# Fitting a Nanobody to a Helix-and-Loop Face of Pantetheine-Phosphate Adenylyltransferase

The target is pantetheine-phosphate adenylyltransferase from Bacillaceae, an enzyme of coenzyme A biosynthesis. The site poses a mixed chemical problem: greasy side chains lie beside acidic ones, with polar groups and exposed loop backbone between them. A binder must cover the greasy parts, answer the negative charges, and satisfy the polar groups, all with one small set of loops.

Target sequence: MKAIYPGSFDPITNGHIDIINRASEFFNEILVAGLVNSKKQYLFSTEERRQLIEQSFKDNKKVKVDTFEGLLVDYMKEHNYRAIIKGLRTVTD

Starting nanobody sequence: QVQLVESGGGLVQPGGSLRLSCAASGFISNILFSYWVRQAPGKGPEWLSHMRRDSNTGKYTDSVKGRFTISRDNAKNTLYLQMNSLKPDDTAVYYCVAFVVGRPARYYWGQGTQVTVSS

The predicted pose of the binder on its target:
């Protein structure tokens, strides 16, 4: 079973890393999906955010990384994801 | 694994300047990004500025762009934040933060240094 973890990740935090690693015990694959909104100002570039995510999970083969623009529901339908990992961590953690 | 120690905080009048330092020690070869983060009373952390290990170009949030300058002395393993044109709203604890690759990757935080801007 595969799941998606969506977020801005500006930047990814220790809290995000912890949640995703714990969730990888229950899924065969987790896609960490960076949301891109061209109208939003980010502290970190899309490339910088992607690099942080990739480096955070380089030793976890279950984690894949992607970015997309548009509606999450449309992305999930197109890529056949049916489960969302909902993180309740604060934006600072 | 990595220890970060901030210094240079203090009390300053509006319009004044301070220079913060962050000395890094331990397994510092694994630091990929270095950051300055501040936390004002009753507020969440604000990520102000950062540098990649392989770049001398700093990035800044809008609230400090043009007033603050991040820099690094690789020979001394020290990160700096030059803060000019300080405002009362800049009052906060300032933290040095490092993103360190490893198993797992993680952020290490310094103890923080207090900056107070008051007339």
């Amino acid at each position: 079973m595969k799941a998606i973890y969506p977020g801005s990740f500006d930047p990814i935090t220790n809290g995000h890393i912890d949640i995703i690693n714990r969730a990888s015990e229950f899924f065969n694959e987790i896609l960490v999906a960076g949301l891109v909104n061209s109208k939003k100002q980010y502290l970190f570039s899309t490339e910088e955010r992607r690099q942080l995510i990739e480096q955070s999970f380089k030793d976890n083969k279950k984690v894949k990384v992607d970015t997309f623009e548009g509606l999450l529901v449309d992305y999930m339908k197109e890529h056949n994801y049916r489960a969302i990992i909902k993180g309740l961590r604060t934006v600072t953690d | 694994q990595v220890q970060l120690v901030e210094s240079g905080g203090g009390l300053v009048q509006p319009g004044g300047s301070l220079r913060l330092s962050c000395a890094a020690s331990g397994f510092i070869s694994n630091i990929l990004f270095s950051y300055w983060v501040r936390q004002a009373p009753g507020k969440g952390p604000e990520w102000l500025s950062h540098m990649r290990r392989d770049s001398n170009t700093g990035k800044y949030t809008d609230s400090v762009k043009g007033r603050f300058t991040i820099s690094r002395d690789n020979a001394k393993n020290t990160l700096y934040l030059q803060m000019n044109s300080l405002k009362p709203d800049d009052t906060a604890v300032y933290y040095c933060v490092a993103f360190v690759v490893g198993r797992p990757a993680r952020y290490y935080w310094g103890q923080g240094t207090q900056v107070t801007v008051s007339s």

Residues are numbered sequentially along each chain, not by an antibody scheme. Everything below is computed: the structures are modelled, and the verdicts of better or worse come from prediction, not from an assay. Whether any of these designs really binds is unknown.

On the target, Pro11, Ile12, Leu43, Phe44 and Leu52 supply greasy surface, Asp18, Glu48 and Asp59 supply negative charge, and Asn14, Gln51, Gln55 and Ser56 are polar. In the starting model, the binder's CDR1 residues Leu32, Phe33 and Tyr35 lie against Gln55, Leu52 and Phe44. CDR2 residues His50 and Lys59 both reach Glu48. In CDR3, Phe99 covers Leu52, Gln55 and Ser56, Arg103 pairs with Asp59, and Tyr107 meets Ile12, Thr13 and Asn14. This design is the first reference. Each round changes the current reference, which is replaced only when a variant is predicted to be better.

Round 1. Two substitutions are made together: R52K in CDR2, which keeps a positive charge, and P104V in CDR3, which replaces a ring with a branched chain. What happens to predicted binding?

Result: The pair is predicted to bind worse, so the reference stays. Arg52 had only light contact with the target's Glu48 and Gln51, and Pro104 only light contact with Asn21. With Lys52 and Val104 the model gives no reliable placement of the binder. Such slight contacts do not explain the loss.

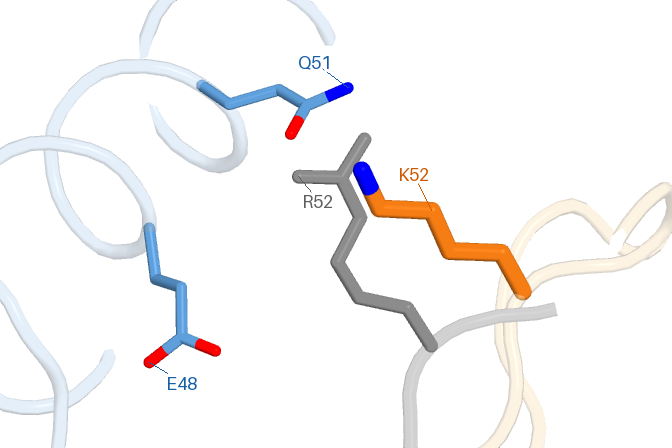
Close-up of R52K near target residues Glu48 and Gln51, with the old side chain gray, the new one orange and the target's residues blue. In every panel, a dashed line is a polar contact in that particular model; some don't hold up in repeat predictions, and the text doesn't count them.

Round 2. F33Y in CDR1 adds a hydroxyl to an aromatic ring, and K59Y in CDR2 exchanges a charged chain for an aromatic one. Does the pair help or hurt?

Result: The pair is expected to enhance affinity, and both tyrosines enter the reference. Tyr33 still lies against the target's Leu52, as Phe33 did. Lys59 had a salt bridge with Glu48, while Tyr59 merely grazes that residue. The listed contacts therefore do not account for the gain, and neither substitution can be credited alone.

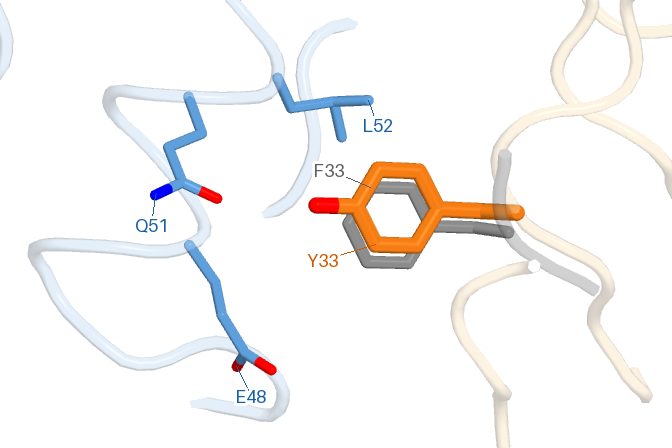
Close-up of F33Y near target residues Glu48, Gln51 and Leu52.

Round 3. H50S in CDR2 puts a small polar side chain in place of an aromatic one, and R103W in CDR3 trades a positive charge for a large ring system. What is the net effect?

Result: Predicted binding is essentially unchanged, and the reference is kept. His50 packed against the target's Phe44; Ser50 instead hydrogen-bonds to Glu48. Arg103 gave up its salt bridge with Asp59, but Trp103 packs against Asp59 and Asn60. Tyr33 and Tyr35 also gain contact with Glu48, and Arg106 with Asn14. These gains may offset the lost charge pair.

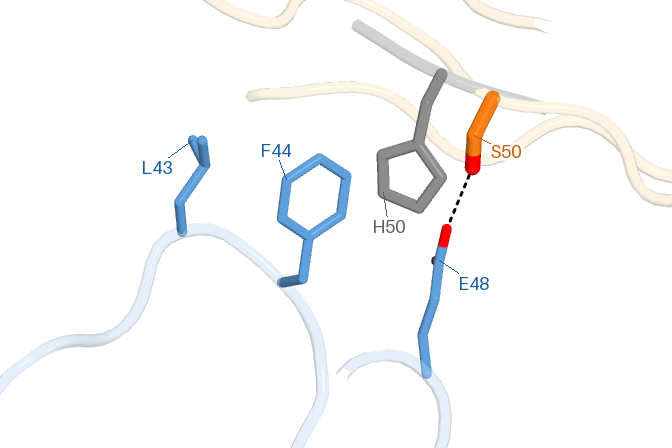
Close-up of H50S near target residues Leu43, Phe44 and Glu48.

Round 4. Y33W in CDR1 enlarges an aromatic side chain, and P104Q in CDR3 introduces a polar one. Does the added reach matter?

Result: The combination is predicted to be neutral, so neither change is carried forward. Tyr33 touched Leu52 on the target; Trp33 spreads over Gln51, Leu52 and Gln55. Gln104 gains a hydrogen bond to Asp18, and Arg106 gains contact with Asn14. Against this, Trp47 loses Leu43, and Arg103 loses both its packing and its salt bridge with Asp59. New contacts in one place probably cost old ones in another.

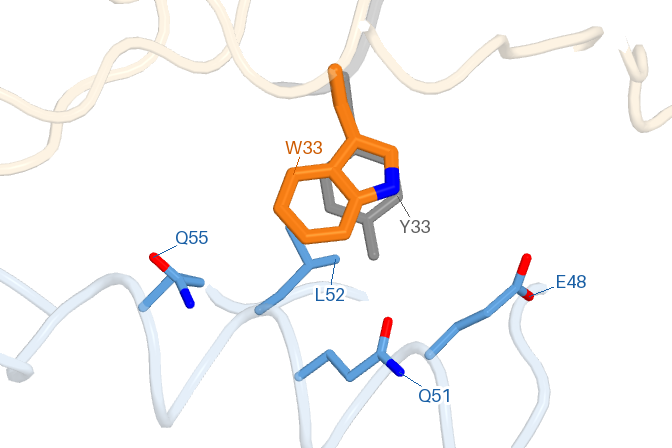
Close-up of Y33W near target residues Glu48, Gln51, Leu52 and Gln55.

Round 5. Y35E in CDR1 replaces an aromatic ring with a negative charge, and Y59F in CDR2 removes only a hydroxyl. How does the reference respond?

Result: The pair is predicted to bind far worse, and the reference stands. Tyr35 had packed on the target's Phe44, while Tyr59 only brushed Glu48. Neither new side chain can be placed with confidence. A likely contributor is Glu35, which would set a charge where an aromatic ring had met greasy Phe44.

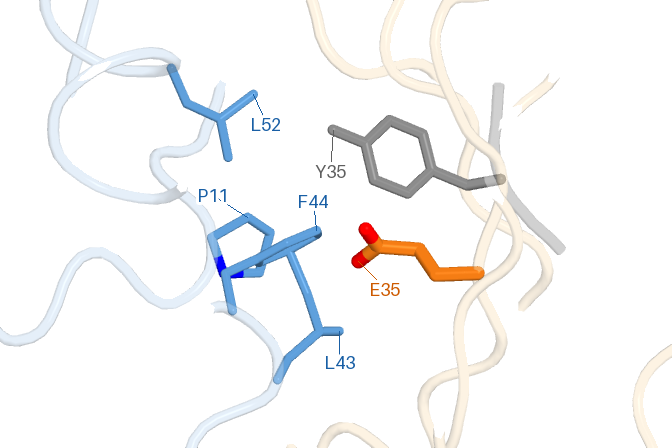
Close-up of Y35E near target residues Pro11, Leu43, Phe44 and Leu52.

Round 6. Both substitutions fall in CDR2: H50G removes a side chain entirely, and R52T shortens a charged one to a small polar one. What does trimming this loop do?

Result: The trimmed loop is predicted to be beneficial, and Gly50 and Thr52 join the reference. His50 had packed on the target's Phe44, and Arg52 had lightly touched Gln51; their replacements make no steady contact. Tyr59 now packs on Phe44. It may partly fill the space left by histidine, but the contacts do not fully explain the gain.

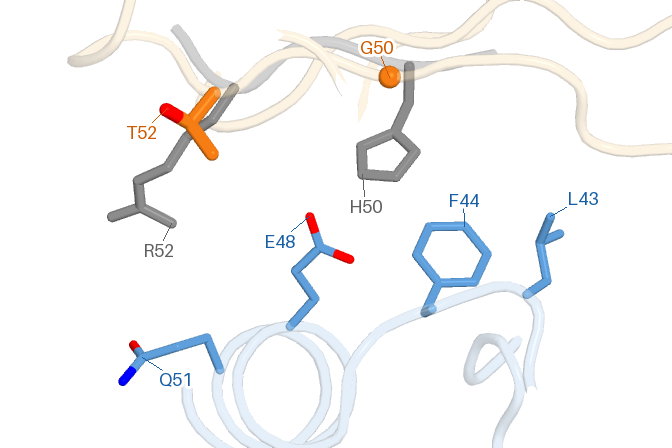
Close-up of H50G and R52T near target residues Leu43, Phe44, Glu48 and Gln51.

Round 7. Two CDR3 residues change: F99I keeps a greasy side chain but loses the ring, and R106L keeps some bulk but loses the charge. Is greasiness enough?

Result: Predicted binding is greatly reduced, and the reference is retained. Phe99 had covered the target's Leu52, Gln55 and Ser56, and Arg106 had packed on Asn14. The model offers no dependable position for Ile99 or Leu106. Loss of the aromatic ring is a plausible cause, though the pair does not separate it from loss of the charge.

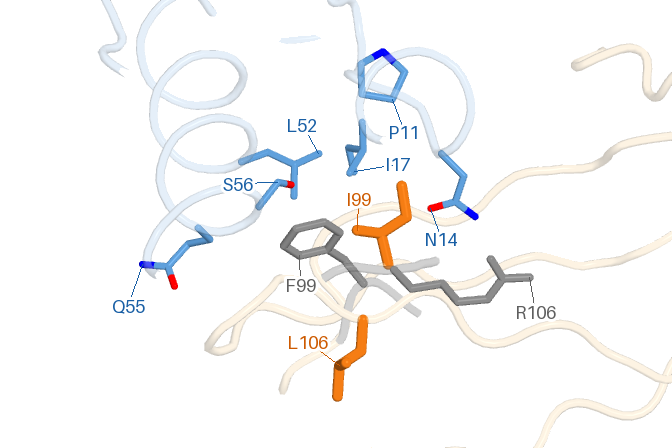
Close-up of F99I and R106L near target residues Pro11, Asn14, Ile17, Leu52, Gln55 and Ser56.

Round 8. Three CDR3 substitutions arrive together: V101S, R106L and Y107T. Each replacement is smaller, uncharged, or both. What follows?

Result: The trio is predicted to be strongly deleterious, leaving the reference as it was. Val101 had touched the target's Gln55 lightly, and Arg106 had packed on Asn14. Tyr107 had packed on Ile12, Thr13 and Asn14, with a side-chain hydrogen bond to the backbone of Ile12 and a backbone hydrogen bond to Asn14. None of these contacts can be traced confidently in the variant. Losing arginine's charge may contribute, but the three effects are not separable.

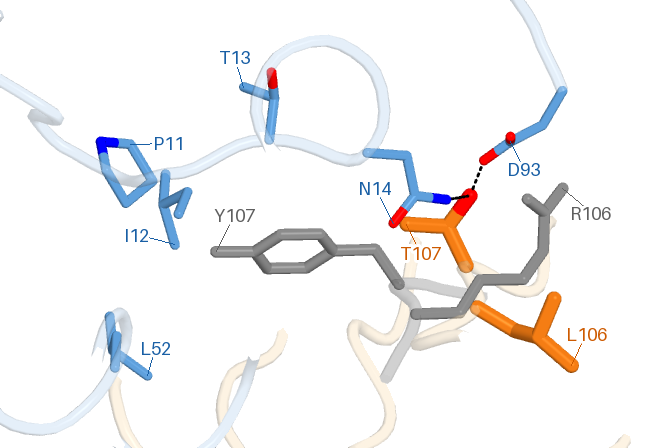
Close-up of Y107T and R106L near target residues Pro11, Ile12, Thr13, Asn14, Leu52 and Asp93.

Round 9. Y59I in CDR2 exchanges an aromatic side chain for a branched greasy one, while F99R in CDR3 exchanges another for a positive charge. Can the interface absorb both?

Result: The double variant is expected to reduce affinity severely, so the reference remains. Tyr59 had packed on the target's Phe44 and Glu48, and Phe99 on Leu52, Gln55 and Ser56. Afterwards, the binding arrangement is uncertain. A charge in place of the ring facing greasy Leu52 is one probable problem.

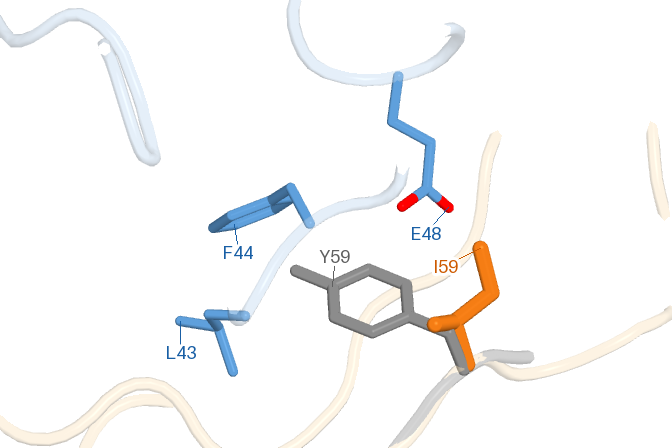
Close-up of Y59I, with the variant laid onto the earlier design's pose, near target residues Leu43, Phe44 and Glu48.

Round 10. R103E reverses a charge in CDR3, and Y107R introduces a charge at another position in the same loop. What does this rearrangement of charge do?

Result: It is predicted to bind far worse, and the reference is unaltered. Arg103 had packed on and formed a salt bridge with the target's Asp59, and Tyr107 had met Ile12, Thr13 and Asn14. Neither replacement has a trustworthy position. Glu103 would probably repel Asp59, since both are negative, but the share due to Arg107 is unknown.

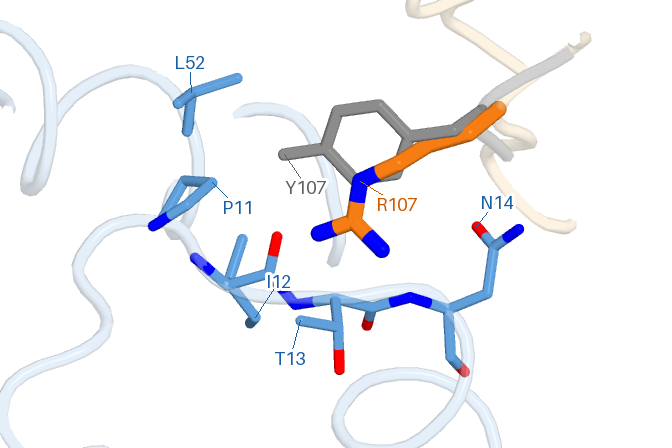
Close-up of Y107R, with the variant laid onto the earlier design's pose, near target residues Pro11, Ile12, Thr13, Asn14 and Leu52.

Round 11. Y33K in CDR1 turns an aromatic side chain into a flexible charged one, and Y107F in CDR3 removes a single hydroxyl. Is the outcome mild or marked?

Result: It is marked: predicted binding is much reduced, and the reference persists. Tyr33 had packed on the target's Leu52; Tyr107 had packed on Ile12, Thr13 and Asn14 and hydrogen-bonded to the backbone of Ile12. The model cannot settle where Lys33 or Phe107 sits. Replacing the ring beside Leu52 with a charge probably hurts, but the effect of the missing hydroxyl stays unresolved.

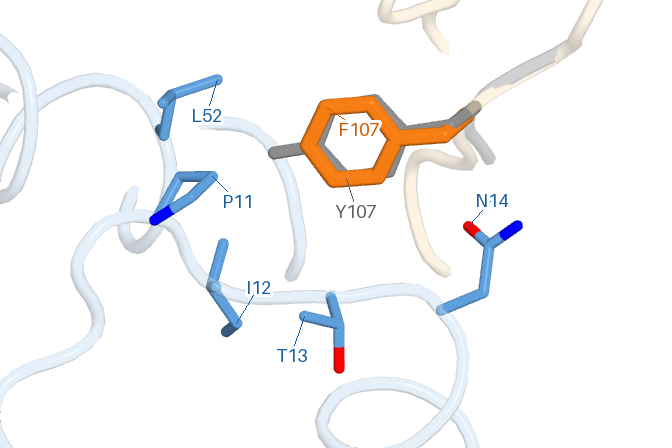
Close-up of Y107F, with the variant laid onto the earlier design's pose, near target residues Pro11, Ile12, Thr13, Asn14 and Leu52.

Round 12. Y35V in CDR1 leaves a greasy side chain without a ring, and R106S in CDR3 leaves a short polar one without a charge. Do these partial likenesses suffice?

Result: They are predicted to be highly deleterious together, and the reference holds. Tyr35 had packed on the target's Phe44, and Arg106 on Asn14. Neither contact survives in a form the model supports. Valine's lack of an aromatic ring may matter, but serine's loss of length and charge is tested at the same time.

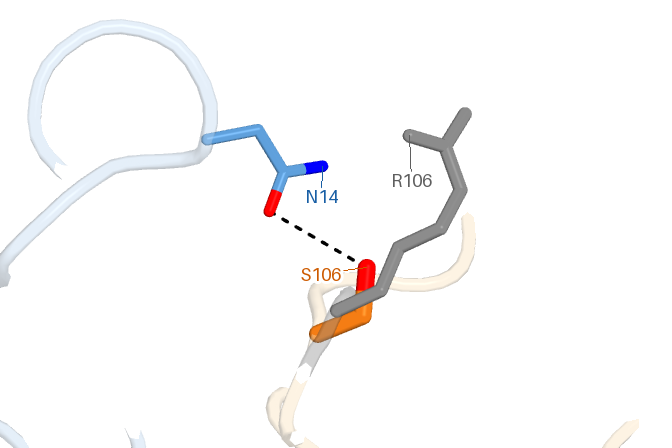
Close-up of R106S near target residue Asn14.

Round 13. Three substitutions span two loops: Y33V in CDR1, and F99Q and R103L in CDR3. Two rings and one charge are removed. What is the combined effect?

Result: The triple variant is predicted to bind far worse, so nothing is carried forward. Tyr33 had packed on the target's Leu52, Phe99 on Leu52, Gln55 and Ser56, and Arg103 had paired with Asp59. No firm arrangement replaces them. The joint loss of aromatic surface and charge probably explains much of this, without ranking the three.

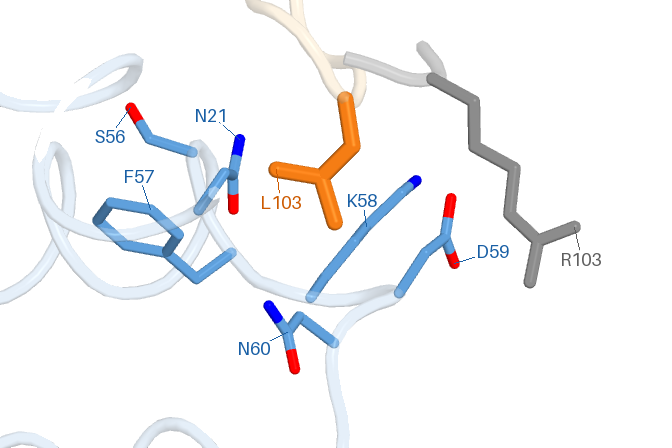
Close-up of R103L near target residues Asn21, Ser56, Phe57, Lys58, Asp59 and Asn60.

Round 14. In CDR3, F99M substitutes a long, flexible greasy side chain for a ring, and G102Y adds a large aromatic side chain where there was none. Which way does the prediction go?

Result: Affinity is expected to fall sharply, and the reference does not change. Phe99 had packed on the target's Leu52, Gln55 and Ser56, while Gly102 had only skimmed Asp59. The variant's contacts are too uncertain to read. Methionine is greasy but not aromatic, which may be a weakness; the bulk of Tyr102 could equally be involved.

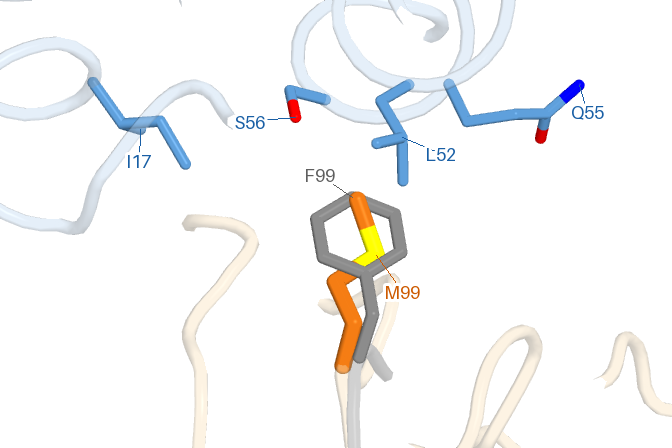
Close-up of F99M near target residues Ile17, Leu52, Gln55 and Ser56.

Round 15. F99I is now paired with Y107S, so two CDR3 aromatic side chains become smaller non-aromatic ones. How does this fare?

Result: Predicted binding is again far poorer, and the reference continues. Phe99 had lain on the target's Leu52, Gln55 and Ser56, and Tyr107 on Ile12, Thr13 and Asn14. The model commits to no position for either replacement. Lost aromatic surface at position 99 is a reasonable suspect, but not an isolated one.

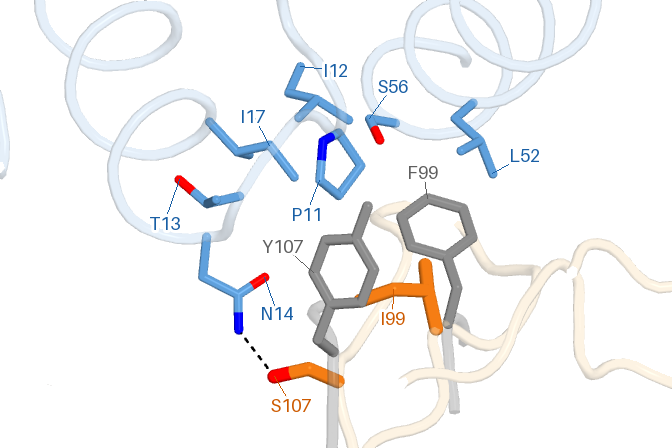
Close-up of Y107S and F99I near target residues Pro11, Ile12, Thr13, Asn14, Ile17, Leu52 and Ser56.

Round 16. V101L slightly enlarges a greasy CDR3 side chain, and R106A cuts a long charged one down to a methyl group. Does the interface tolerate them?

Result: The two are predicted to be severely deleterious, and the reference is kept. Val101 had touched the target's Gln55 only lightly, and Arg106 had packed on Asn14. The predicted complex loses its definition. Alanine has neither the length nor the charge of arginine, a likely part of the cause.

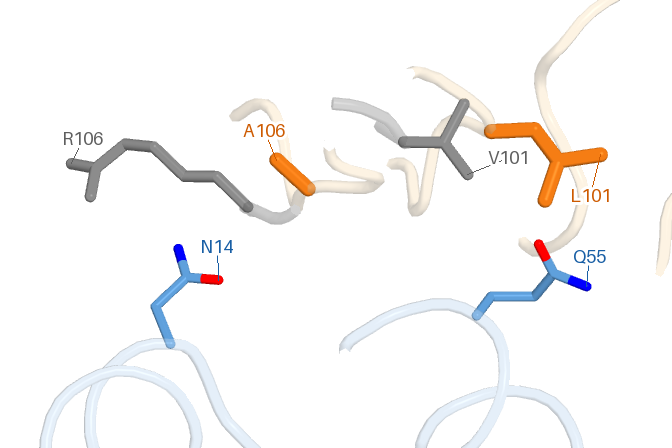
Close-up of R106A and V101L near target residues Asn14 and Gln55.

Round 17. G50H restores histidine in CDR2, while in CDR3 A105T adds a hydroxyl-bearing side chain and Y107N replaces an aromatic side chain with a smaller polar one. What does the trio do?

Result: It is predicted to bind far better, and His50, Thr105 and Asn107 all enter the reference. Gly50 had no steady contact; His50 packs on the target's Leu43, Phe44 and Glu48 and hydrogen-bonds to Glu48. Ala105 packed on Ser56, whereas Thr105 packs on Gln55 and Ser56 and its side chain hydrogen-bonds to the backbone of Gln55. Asn107 loses tyrosine's packing and side-chain bond but keeps the backbone hydrogen bond to Asn14. Tyr33 gains Phe44 and Glu48, while Tyr59 loses Phe44 and Phe99 loses Ser56. The added polar contacts probably help, but no single substitution can claim the gain.

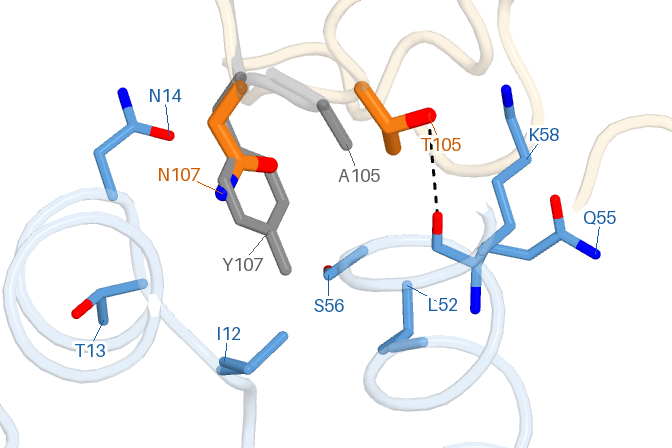
Close-up of Y107N and A105T near target residues Ile12, Thr13, Asn14, Leu52, Gln55, Ser56 and Lys58.

Round 18. Y33R in CDR1 replaces an aromatic side chain with a long positive one, and R106G in CDR3 deletes a long positive one. Can charge be moved this way?

Result: The exchange is predicted to be strongly deleterious, and the reference survives. Tyr33 had packed on the target's Phe44, Glu48 and Leu52 and hydrogen-bonded to Gln51. Arg106 had packed on Asn14 and formed a salt bridge with Asp18. No new contacts are modelled with confidence. Glycine cannot supply the charge that answered Asp18, which is probably part of the loss.

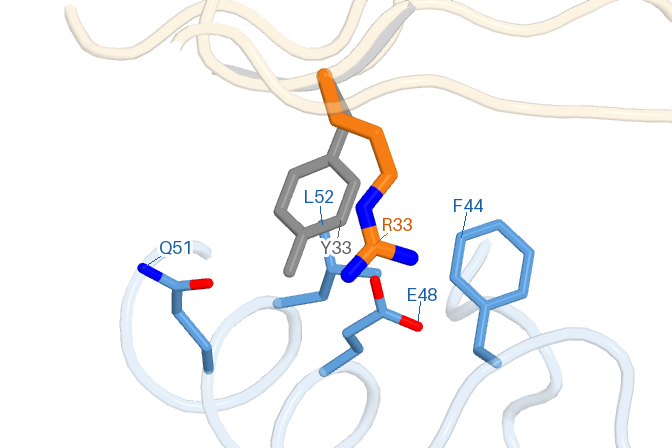
Close-up of Y33R, with the variant laid onto the earlier design's pose, near target residues Phe44, Glu48, Gln51 and Leu52.

Round 19. L32H in CDR1 and V101T in CDR3 each replace a greasy side chain with a more polar one. What is the consequence?

Result: Affinity is expected to drop heavily, so the reference is not replaced. Here the contacts can be compared. Leu32 had packed on the target's Gln51, but His32 has no steady contact. Val101 had packed on Gln55 and Lys58, but Thr101 only grazes Gln55. Thr105 gains a hydrogen bond to Lys58, while Tyr33 loses its bond to Gln51 and His50 its packing on Glu48. Reduced greasy contact is a plausible reason, shared between the two sites.

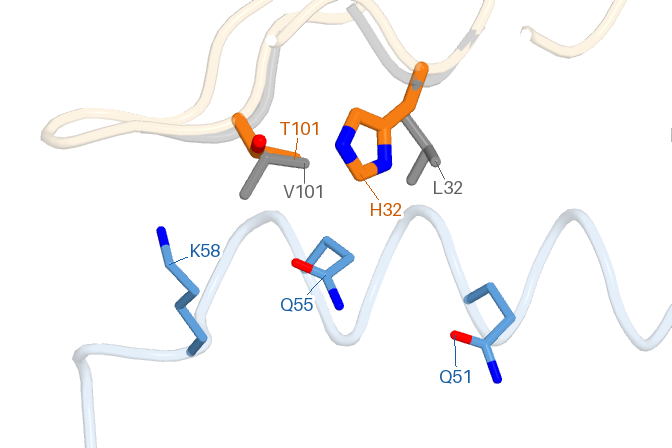
Close-up of V101T and L32H near target residues Gln51, Gln55 and Lys58.

The best design overall is the reference set in round 17. It differs from the start by Tyr33, Thr52, Tyr59, Thr105 and Asn107, with position 50 back to histidine, and it is predicted to bind far better than the starting design.

Final nanobody sequence: QVQLVESGGGLVQPGGSLRLSCAASGFISNILYSYWVRQAPGKGPEWLSHMTRDSNTGYYTDSVKGRFTISRDNAKNTLYLQMNSLKPDDTAVYYCVAFVVGRPTRNYWGQGTQVTVSS

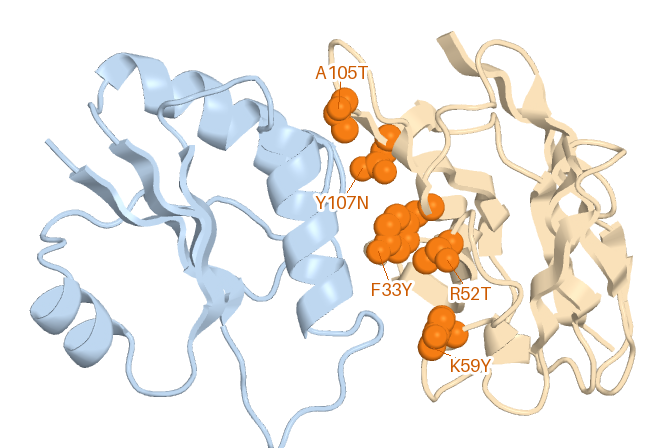
The whole final complex, with the target pale blue, the binder pale orange, and the side chains that differ from the start shown as orange spheres.

What does this target want from a binder? The predictions favor aromatic side chains at binder positions 33, 35 and 99, facing the greasy patch around Phe44 and Leu52. At 33, tyrosine came in with a gain and tryptophan was neutral, while lysine, valine and arginine all appeared in much poorer combinations. At 35, glutamate and valine fared badly, as did isoleucine, arginine, glutamine and methionine at 99, though always alongside other changes.

The acidic residues favor positive partners. Arg106, which pairs with Asp18 in the final model, was never replaced without a large predicted loss, again only in combinations. Arg103 pairs with Asp59; tryptophan there was neutral in its pair, but glutamate and leucine belonged to far worse variants. A negative charge at 103 is best avoided.

Small polar side chains suit part of CDR3: Thr105 and Asn107 arrived with the largest gain, but together and with His50. Position 107 is not open to every change, since threonine, arginine, phenylalanine and serine all featured in poor combinations. Position 50 depends on context, as both removing and restoring histidine accompanied gains. Leu32 and Val101 are best kept greasy, although even leucine at 101 was part of a failed pair. Since most substitutions were tested in company, these are preferences to test singly, not settled rules.